Target, a helicase associated domain-containing protein: MCPAWDAGWQRCFRLTQNLLQNGGALPVAAGKVIVQGEDLGRWVTAQRLGWEQLLPAQQWLLENVLGVEPAGDEQRPVRRTQDTMWAVNLAAARQFHTCEGHLRVPRKHIEHLKTGSGPSGRQNGVDGVVVVKLGTWLDDTRKRAAKLNAERRAELDHLGMRWASDG

Starting design, an 85-residue minibinder: SIPEIKEFMRQAAPFLIYQAKQPDPNLELIKNMIKKMLKYLARKYGYSLEEIARLFYEVLEEFRQRGEVEAVRELNRLTAQVLAD

The predicted pose of the binder on its target:
Amino acid sequence: MCPAWDAGWQRCFRLTQNLLQNGGALPVAAGKVIVQGEDLGRWVTAQRLGWEQLLPAQQWLLENVLGVEPAGDEQRPVRRTQDTMWAVNLAAARQFHTCEGHLRVPRKHIEHLKTGSGPSGRQNGVDGVVVVKLGTWLDDTRKRAAKLNAERRAELDHLGMRWASDG
Amino acid sequence: SIPEIKEFMRQAAPFLIYQAKQPDPNLELIKNMIKKMLKYLARKYGYSLEEIARLFYEVLEEFRQRGEVEAVRELNRLTAQVLAD
Repeated sequence: MCPAWDAGWQRCFRLTQNLLQNGGALPVAAGKVIVQGEDLGRWVTAQRLGWEQLLPAQQWLLENVLGVEPAGDEQRPVRRTQDTMWAVNLAAARQFHTCEGHLRVPRKHIEHLKTGSGPSGRQNGVDGVVVVKLGTWLDDTRKRAAKLNAERRAELDHLGMRWASDG
Repeated sequence: SIPEIKEFMRQAAPFLIYQAKQPDPNLELIKNMIKKMLKYLARKYGYSLEEIARLFYEVLEEFRQRGEVEAVRELNRLTAQVLAD
């Protein structure tokens, strides 16, 4: 659906515009500015995070009429599932290595990866901790060693990964 | 290019029409949005403000023919005011 034709989008845009016209600050936090039942901070944040899905005229309207900018990289959820999964598992491997000094992880080992604060822990139900099946992941990665690009192989080599023992 | 300019305007026009159709519309804010859009497109694509306004009139005519007669009349009037400024 083109957001420029969505009545809800236009309503939130108009309410935000009126807020700014009346001297208010651009809302940036969900739950703080509710006008006529609309959470304008949540709406503005959604536009910033979903910037690439907006039409050029919508982007222009947000920037030039409301002063809204696209979200920075640190504010964005990771977009590529495969890259996200690699990053999470590698972080767990790095955490294990930091604590143990090696990467000889038992197959059944589960690593409790500490992450930054945020809703990412919703899937696991623990604040700031992601449960990673590190042992299984390393075994699967070993089986797929020939398909890894050089950068990913080097990342695991740096942590002491053992590859060829599985001929 | 003129097709890119018109496509931008076709994206923005439903929004401007929606604003013009509100009870007691804020015509000064709508006029200011039109002015900013026309100046932006003129600068970006290297056309005069009058040339961009002509393209905008053409795009608005498409919406008038699809039934947005009163909103387009108001937007045409506001556009003429922008040019007179």

The site on the target is mostly helical. One stretch supplies the aromatic Trp9 and Phe13 along with the polar Gln10, Arg14, Gln17 and Gln21. Another, largely hydrophobic, runs from Leu55 through Pro56, Ala57, Trp60, Leu61 and Asn64 to Val65. The starting binder meets this surface with Phe8, Gln11, Phe15, Tyr18 and Gln19 from helix 1, Gln22 from a loop, and Leu29, Met33, Lys36, Met37 and Tyr40 from helix 2.

All structures and changes in binding here come from prediction, not measurement. Each step is built on and compared with the baseline, the best design up to that point.

Step 1 makes two replacements in helix 1, F8T and A12R, and computed binding goes down sharply. In the baseline, Phe8 lies against target Pro56, Ala57 and Trp60, while Ala12 only grazes Ala57. The variant cannot be placed reliably, so its contacts are unknown. Threonine offers much less hydrophobic surface than the ring, and arginine brings bulk and charge to a nonpolar patch; either or both could be responsible.

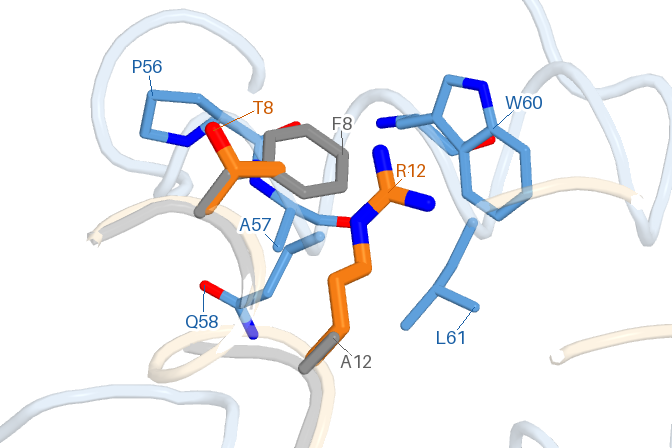
F8T and A12R laid onto the baseline pose, with old side chains in gray, new ones in orange, and target Pro56, Ala57, Gln58, Trp60 and Leu61 in blue. Here and below, any dashes link polar atoms that lie close in one sampled model; the text goes by what most predictions agree on, which may be fewer bonds.

Step 2 pairs P14L in helix 1 with M37L in helix 2, leaving predicted binding essentially unchanged. Pro14 has only a glancing contact with target Gln10, whereas Leu14 reaches target Cys2. Leu37 rests on target Trp60 as the methionine does, and binder Gln19 loses its contact with target Arg14. These shifts may be minor or may cancel. Neither replacement is kept.

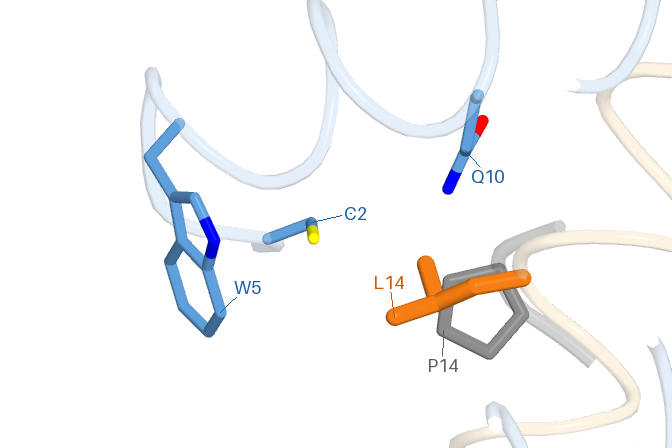
P14L, shown with target Cys2, Trp5 and Gln10.

In step 3, A12P gives a design about as likely to bind as the baseline, by the model. Like alanine, proline stays at the fringe of the interface, brushing target Ala57 and now also Trp5. Binder Leu29 gains a contact with target Asn18, while Phe8 loses target Ala57 and Gln11 loses target Leu55. Proline often disturbs a helix, but no net cost appears here. Ala12 stays.

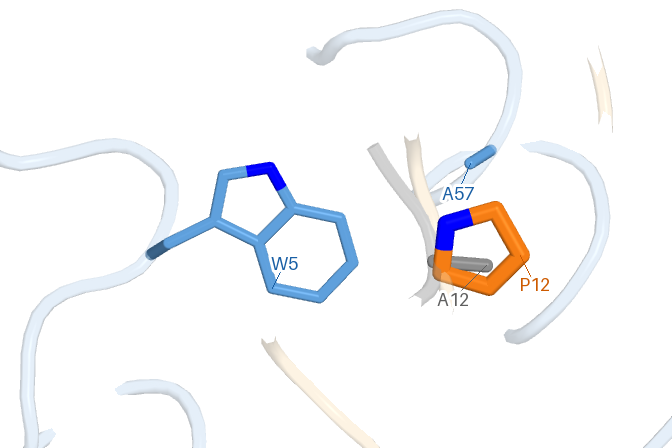
A12P beside target Trp5 and Ala57.

Step 4 tries F8V alone, and predicted binding is reduced. The model settles on no dependable arrangement of the two chains. Valine is hydrophobic but short and branched near the backbone, so it probably cannot span target Pro56, Ala57 and Trp60 as the phenyl ring does.

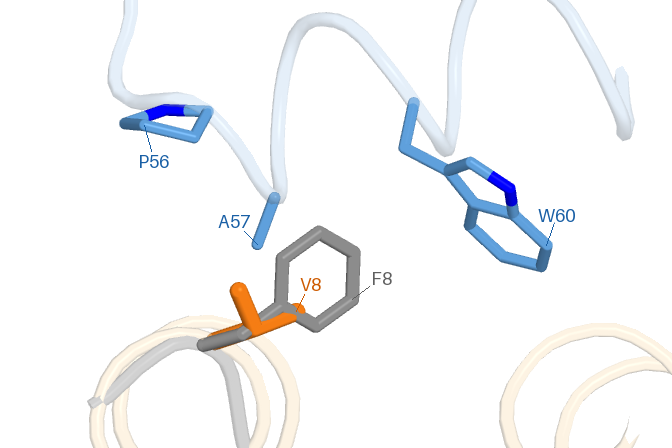
F8V superimposed on the baseline pose, with target Pro56, Ala57 and Trp60.

With F8Y in step 5, computed binding goes down. Tyrosine retains the ring that meets target Pro56, Ala57 and Trp60 and adds only a hydroxyl, yet the binder's placement becomes uncertain. The hydroxyl may lack room or a hydrogen-bond partner, although there are no trustworthy contacts to confirm this. The starting design remains the baseline.

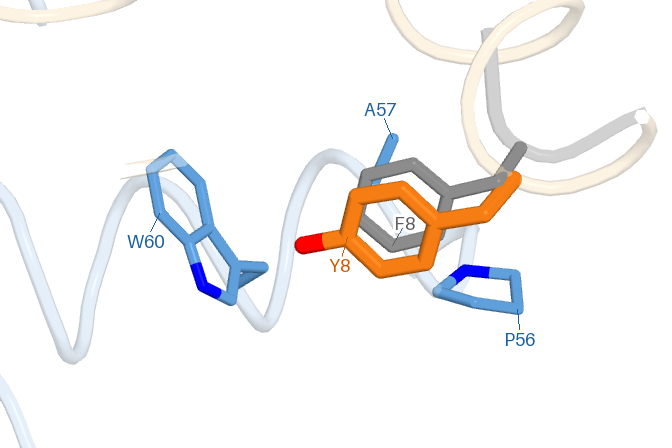
F8Y with target Pro56, Ala57 and Trp60.

Step 6 makes the replacement L29T in helix 2, and predicted binding is improved. Leucine sits against target Gln17 and Gln21, whose amides it cannot hydrogen-bond. Threonine keeps the Gln17 contact and forms a hydrogen bond to Gln21, and binder Gln19 gains a hydrogen bond to target Gln17. A small polar side chain seems a better match for this polar edge of the site. L29T is carried forward as the new baseline.

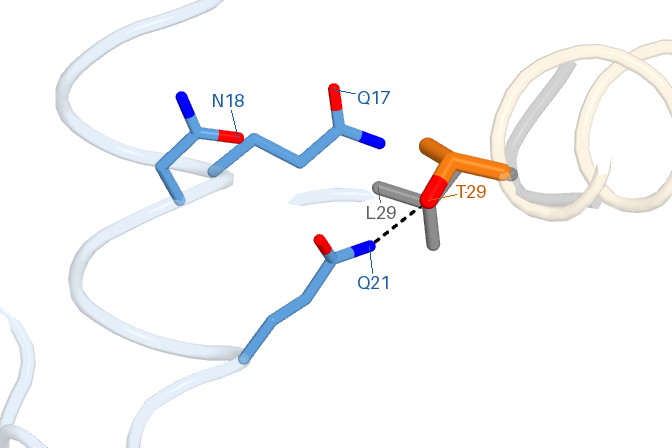
L29T with target Gln17, Asn18 and Gln21.

Step 7 introduces Y18T in helix 1, making the design less likely to bind, by the model. Both side chains touch target Gln10, so a change of partner does not explain the drop. One possibility is that the broad tyrosine ring covers more of the target's surface than threonine can. Tyr18 is retained.

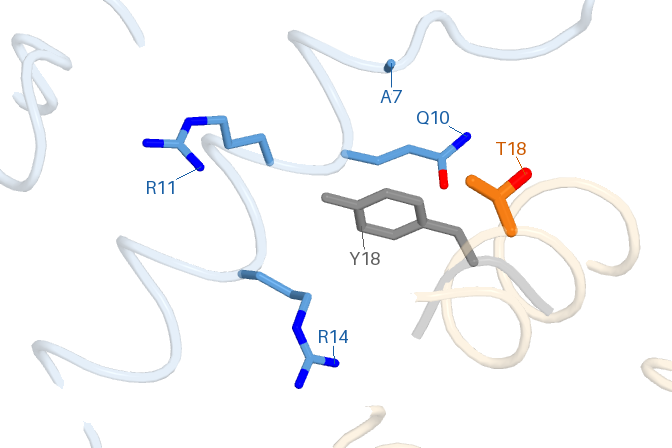
Y18T alongside target Ala7, Gln10, Arg11 and Arg14.

Step 8 combines F8K and Q11F, and predicted binding is greatly reduced. Baseline Gln11 lies along target Leu55, Pro56 and Ala57 and hydrogen-bonds to the Ala57 backbone, next to the patch that binder Phe8 covers. The variant yields no reliable complex. A phenylalanine side chain cannot make that hydrogen bond, and lysine puts a charge in place of a nonpolar ring, but the two effects cannot be separated.

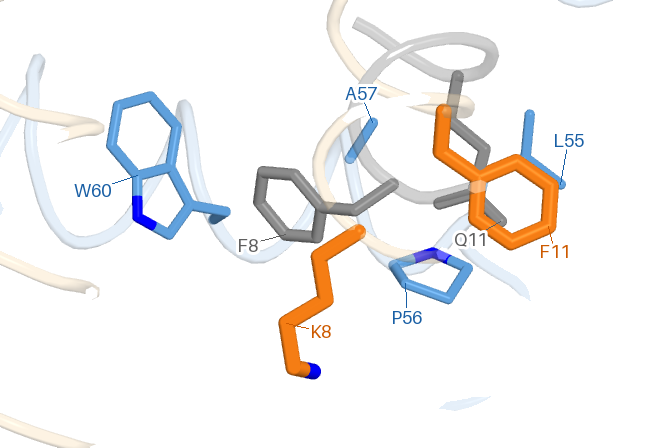
Q11F and F8K with target Leu55, Pro56, Ala57 and Trp60.

In step 9, F8M and F15D together send computed binding far down. Phe15, in helix 1, occupies the middle of the site among target Trp5, Trp9, Gln10, Phe13 and Leu61. How the variant would sit is unresolved. Burying a charged aspartate among these mostly hydrophobic groups is likely to be costly, and flexible methionine may be a poor substitute for the ring at position 8. Neither is tested alone.

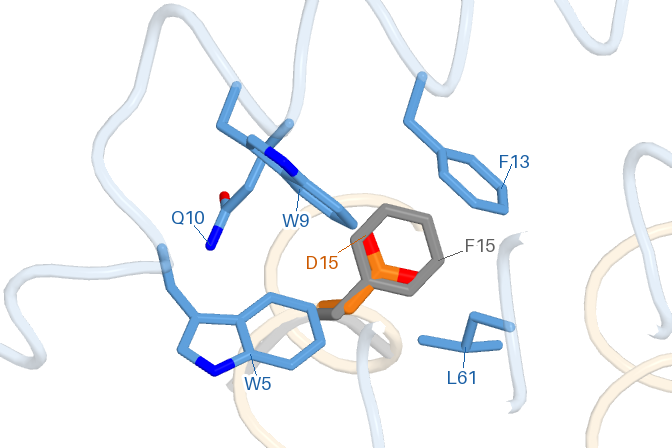
F15D laid onto the baseline pose, with target Trp5, Trp9, Gln10, Phe13 and Leu61.

Step 10 combines F15V and R66M, and computed binding goes up sharply. Val15 keeps the contacts with target Trp9, Gln10, Phe13 and Leu61 and gives up the one that phenylalanine makes with Trp5. Binder position 66, in helix 3, has no persistent contact with the target as either arginine or methionine. A compact hydrophobic residue at 15 may let helix 1 seat more comfortably, while Met66 could act through the binder's own fold. The contacts do not settle which matters, and both replacements join L29T in the baseline.

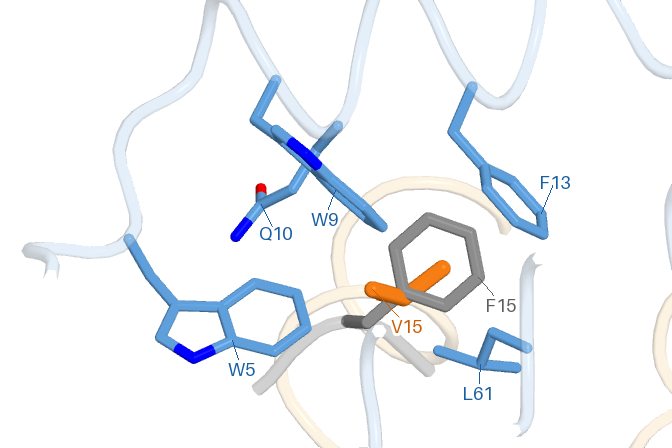
F15V among target Trp5, Trp9, Gln10, Phe13 and Leu61.

Step 11 tests M33L in helix 2, and predicted binding holds about level. Methionine contacts target Val65, whereas leucine contacts target Leu61. Trading one aliphatic partner for another on the same target helix appears to be an even exchange, and the baseline keeps Met33.

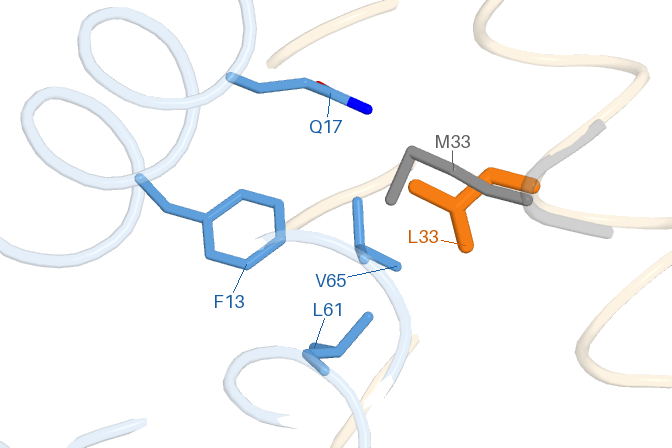
M33L with target Phe13, Gln17, Leu61 and Val65.

After F8L in step 12, the design is much less likely to bind, by the model. Leucine still touches target Ala57 but loses Pro56 and Trp60, both of which phenylalanine reaches. Binder Val15 also loses target Trp9, while Thr29 picks up a contact with target Gln17 that the current baseline lacks. Aromatic rings pack well against proline and tryptophan, and the result suggests that position 8 needs this shape and reach as well as hydrophobicity.

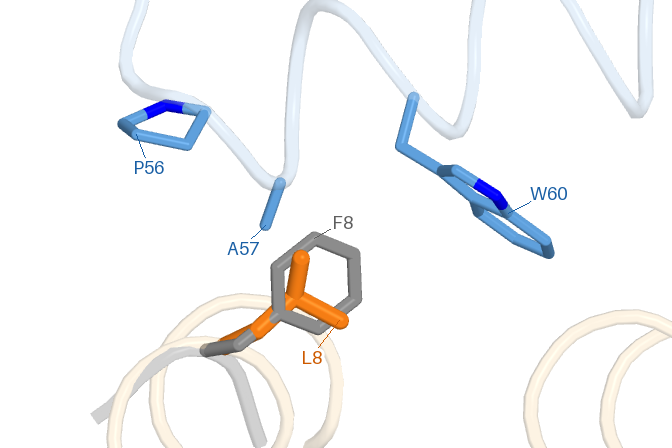
F8L beside target Pro56, Ala57 and Trp60.

Step 13 makes the replacement A12V, and predicted binding is reduced. Valine lightly touches target Leu61 in addition to Ala57, but binder Val15 loses target Trp9 and binder Gln19 loses target Arg14. The branched side chain may nudge helix 1 out of position. Size alone is a doubtful explanation, since proline is tolerated here, albeit on an earlier baseline. Alanine is kept.

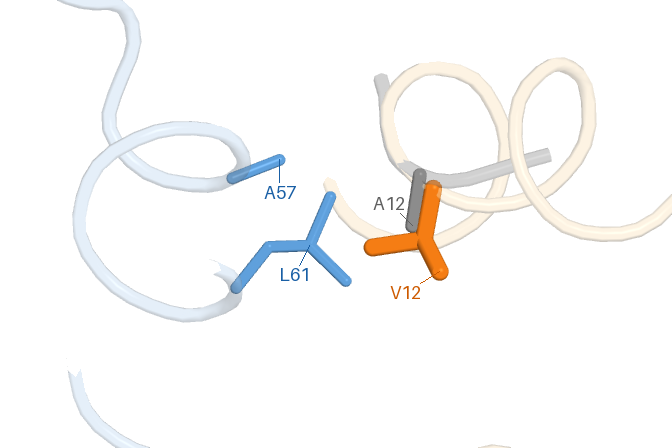
A12V with target Ala57 and Leu61.

With K36L in step 14, computed binding stays about the same. Lys36, in helix 2, lies against target Trp60 and hydrogen-bonds to the backbone of target Asn64. Leucine preserves only the Trp60 contact. Either the hydrogen bond contributes little or leucine's nonpolar packing makes up for it. The replacement is not carried forward.

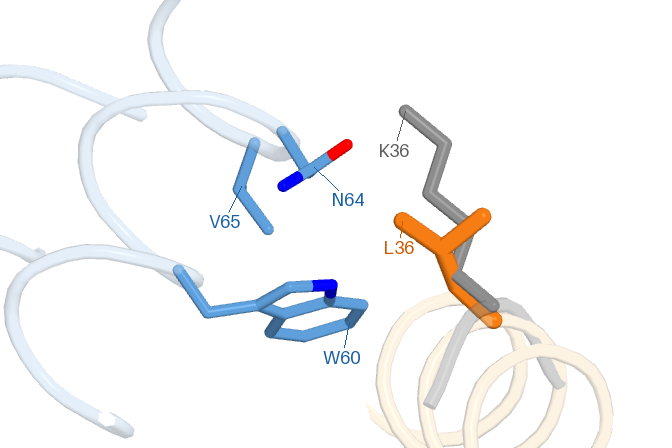
K36L with target Trp60, Asn64 and Val65.

Step 15 pairs Q11W with M37W, and predicted binding is strongly reduced. In the baseline, Gln11 touches target Leu55 and hydrogen-bonds to the Ala57 backbone, and Met37 rests on target Trp60. No convincing bound arrangement emerges for the variant. The bulky indole rings may crowd the interface, and the glutamine's hydrogen bond is probably lost, but the drop cannot be assigned to either replacement alone.

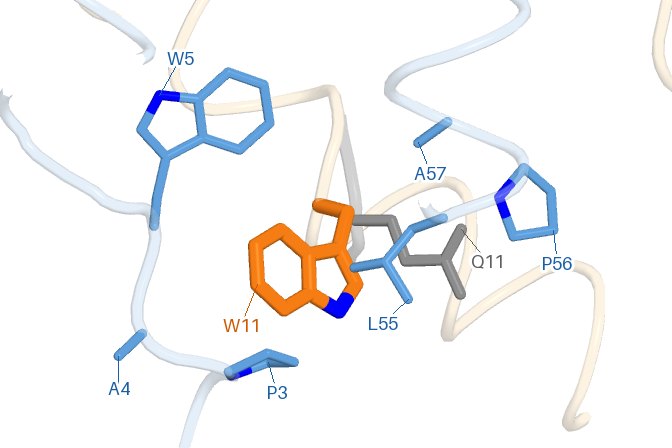
Q11W with target Pro3, Ala4, Trp5, Leu55, Pro56 and Ala57.

In step 16, F8I takes computed binding down steeply. The model can no longer position the binder with any certainty. Like valine and leucine, isoleucine is hydrophobic without a flat face, and it presumably cannot reproduce the fit of phenylalanine across target Pro56, Ala57 and Trp60.

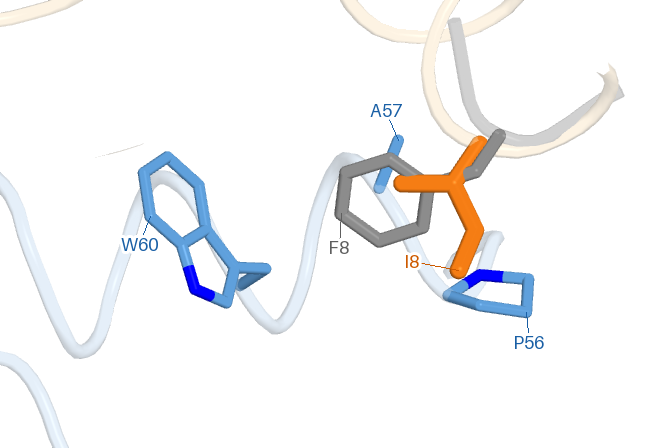
F8I next to target Pro56, Ala57 and Trp60.

Step 17 tries V15I, and predicted binding is effectively unchanged. Isoleucine keeps valine's contacts with target Gln10, Phe13 and Leu61, though not with Trp9. The position seems to accept either branched side chain, which also cautions against blaming the drops in steps 12 and 13 on the Trp9 contact alone. Val15 stays.

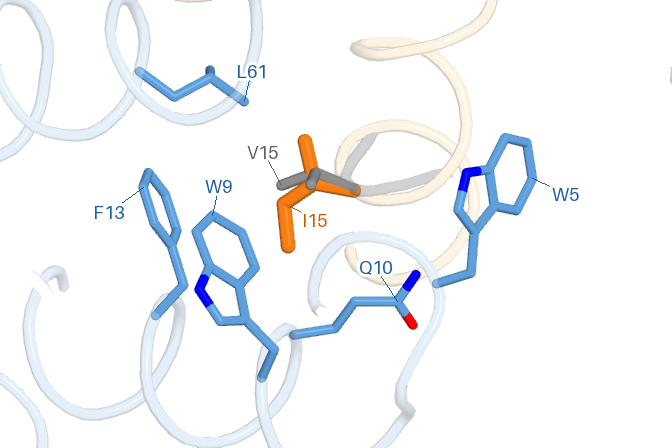
V15I among target Trp5, Trp9, Gln10, Phe13 and Leu61.

The best design overall is the baseline from step 10, carrying F15V, L29T and R66M. By the model it is far more likely to bind than the starting design, and its interface is predicted with confidence.

Final sequence: SIPEIKEFMRQAAPVLIYQAKQPDPNLETIKNMIKKMLKYLARKYGYSLEEIARLFYEVLEEFRQMGEVEAVRELNRLTAQVLAD

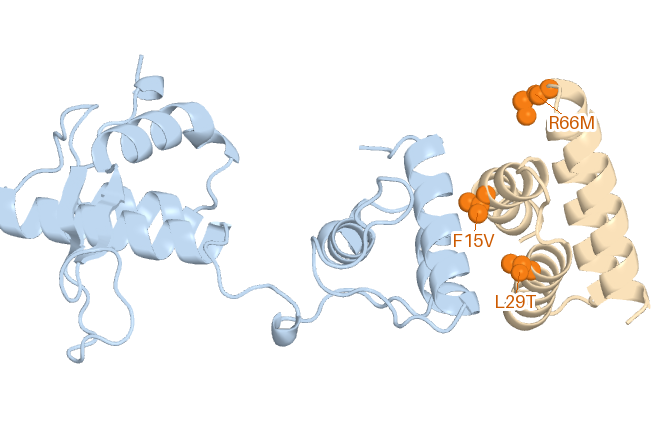
The whole final complex, with the target in pale blue, the binder in pale orange, and the side chains that differ from the start as orange spheres.

The predictions favor a binder that covers the target's Pro56, Ala57 and Trp60 with phenylalanine at position 8. Valine, leucine, isoleucine and even tyrosine each lower computed binding there. At binder position 15, facing target Trp9, Gln10, Phe13 and Leu61, they favor a compact hydrophobic residue, valine or isoleucine, although the advantage over phenylalanine is seen only together with Met66. At the polar edge they favor threonine at binder position 29, hydrogen-bonded to target Gln21, with binder Gln19 bonded to target Gln17. Tyrosine is preferred to threonine at position 18, where in the final design it spans target Gln10, Arg11 and Arg14.

Around these positions, binder Gln11 holds a hydrogen bond to the target's Ala57 backbone, though it is never replaced alone. On helix 2, Lys36, Met37 and Tyr40 gather around target Trp60 and Met33 meets target Val65. Nonpolar packing seems sufficient at 33, 36 and 37, where variants carrying leucine fare about the same. The predictions argue against replacing Phe8 or putting valine at position 12 and, on the weaker evidence of paired replacements, against a charge at 12 or 15 and bulky aromatics at 11 or 37.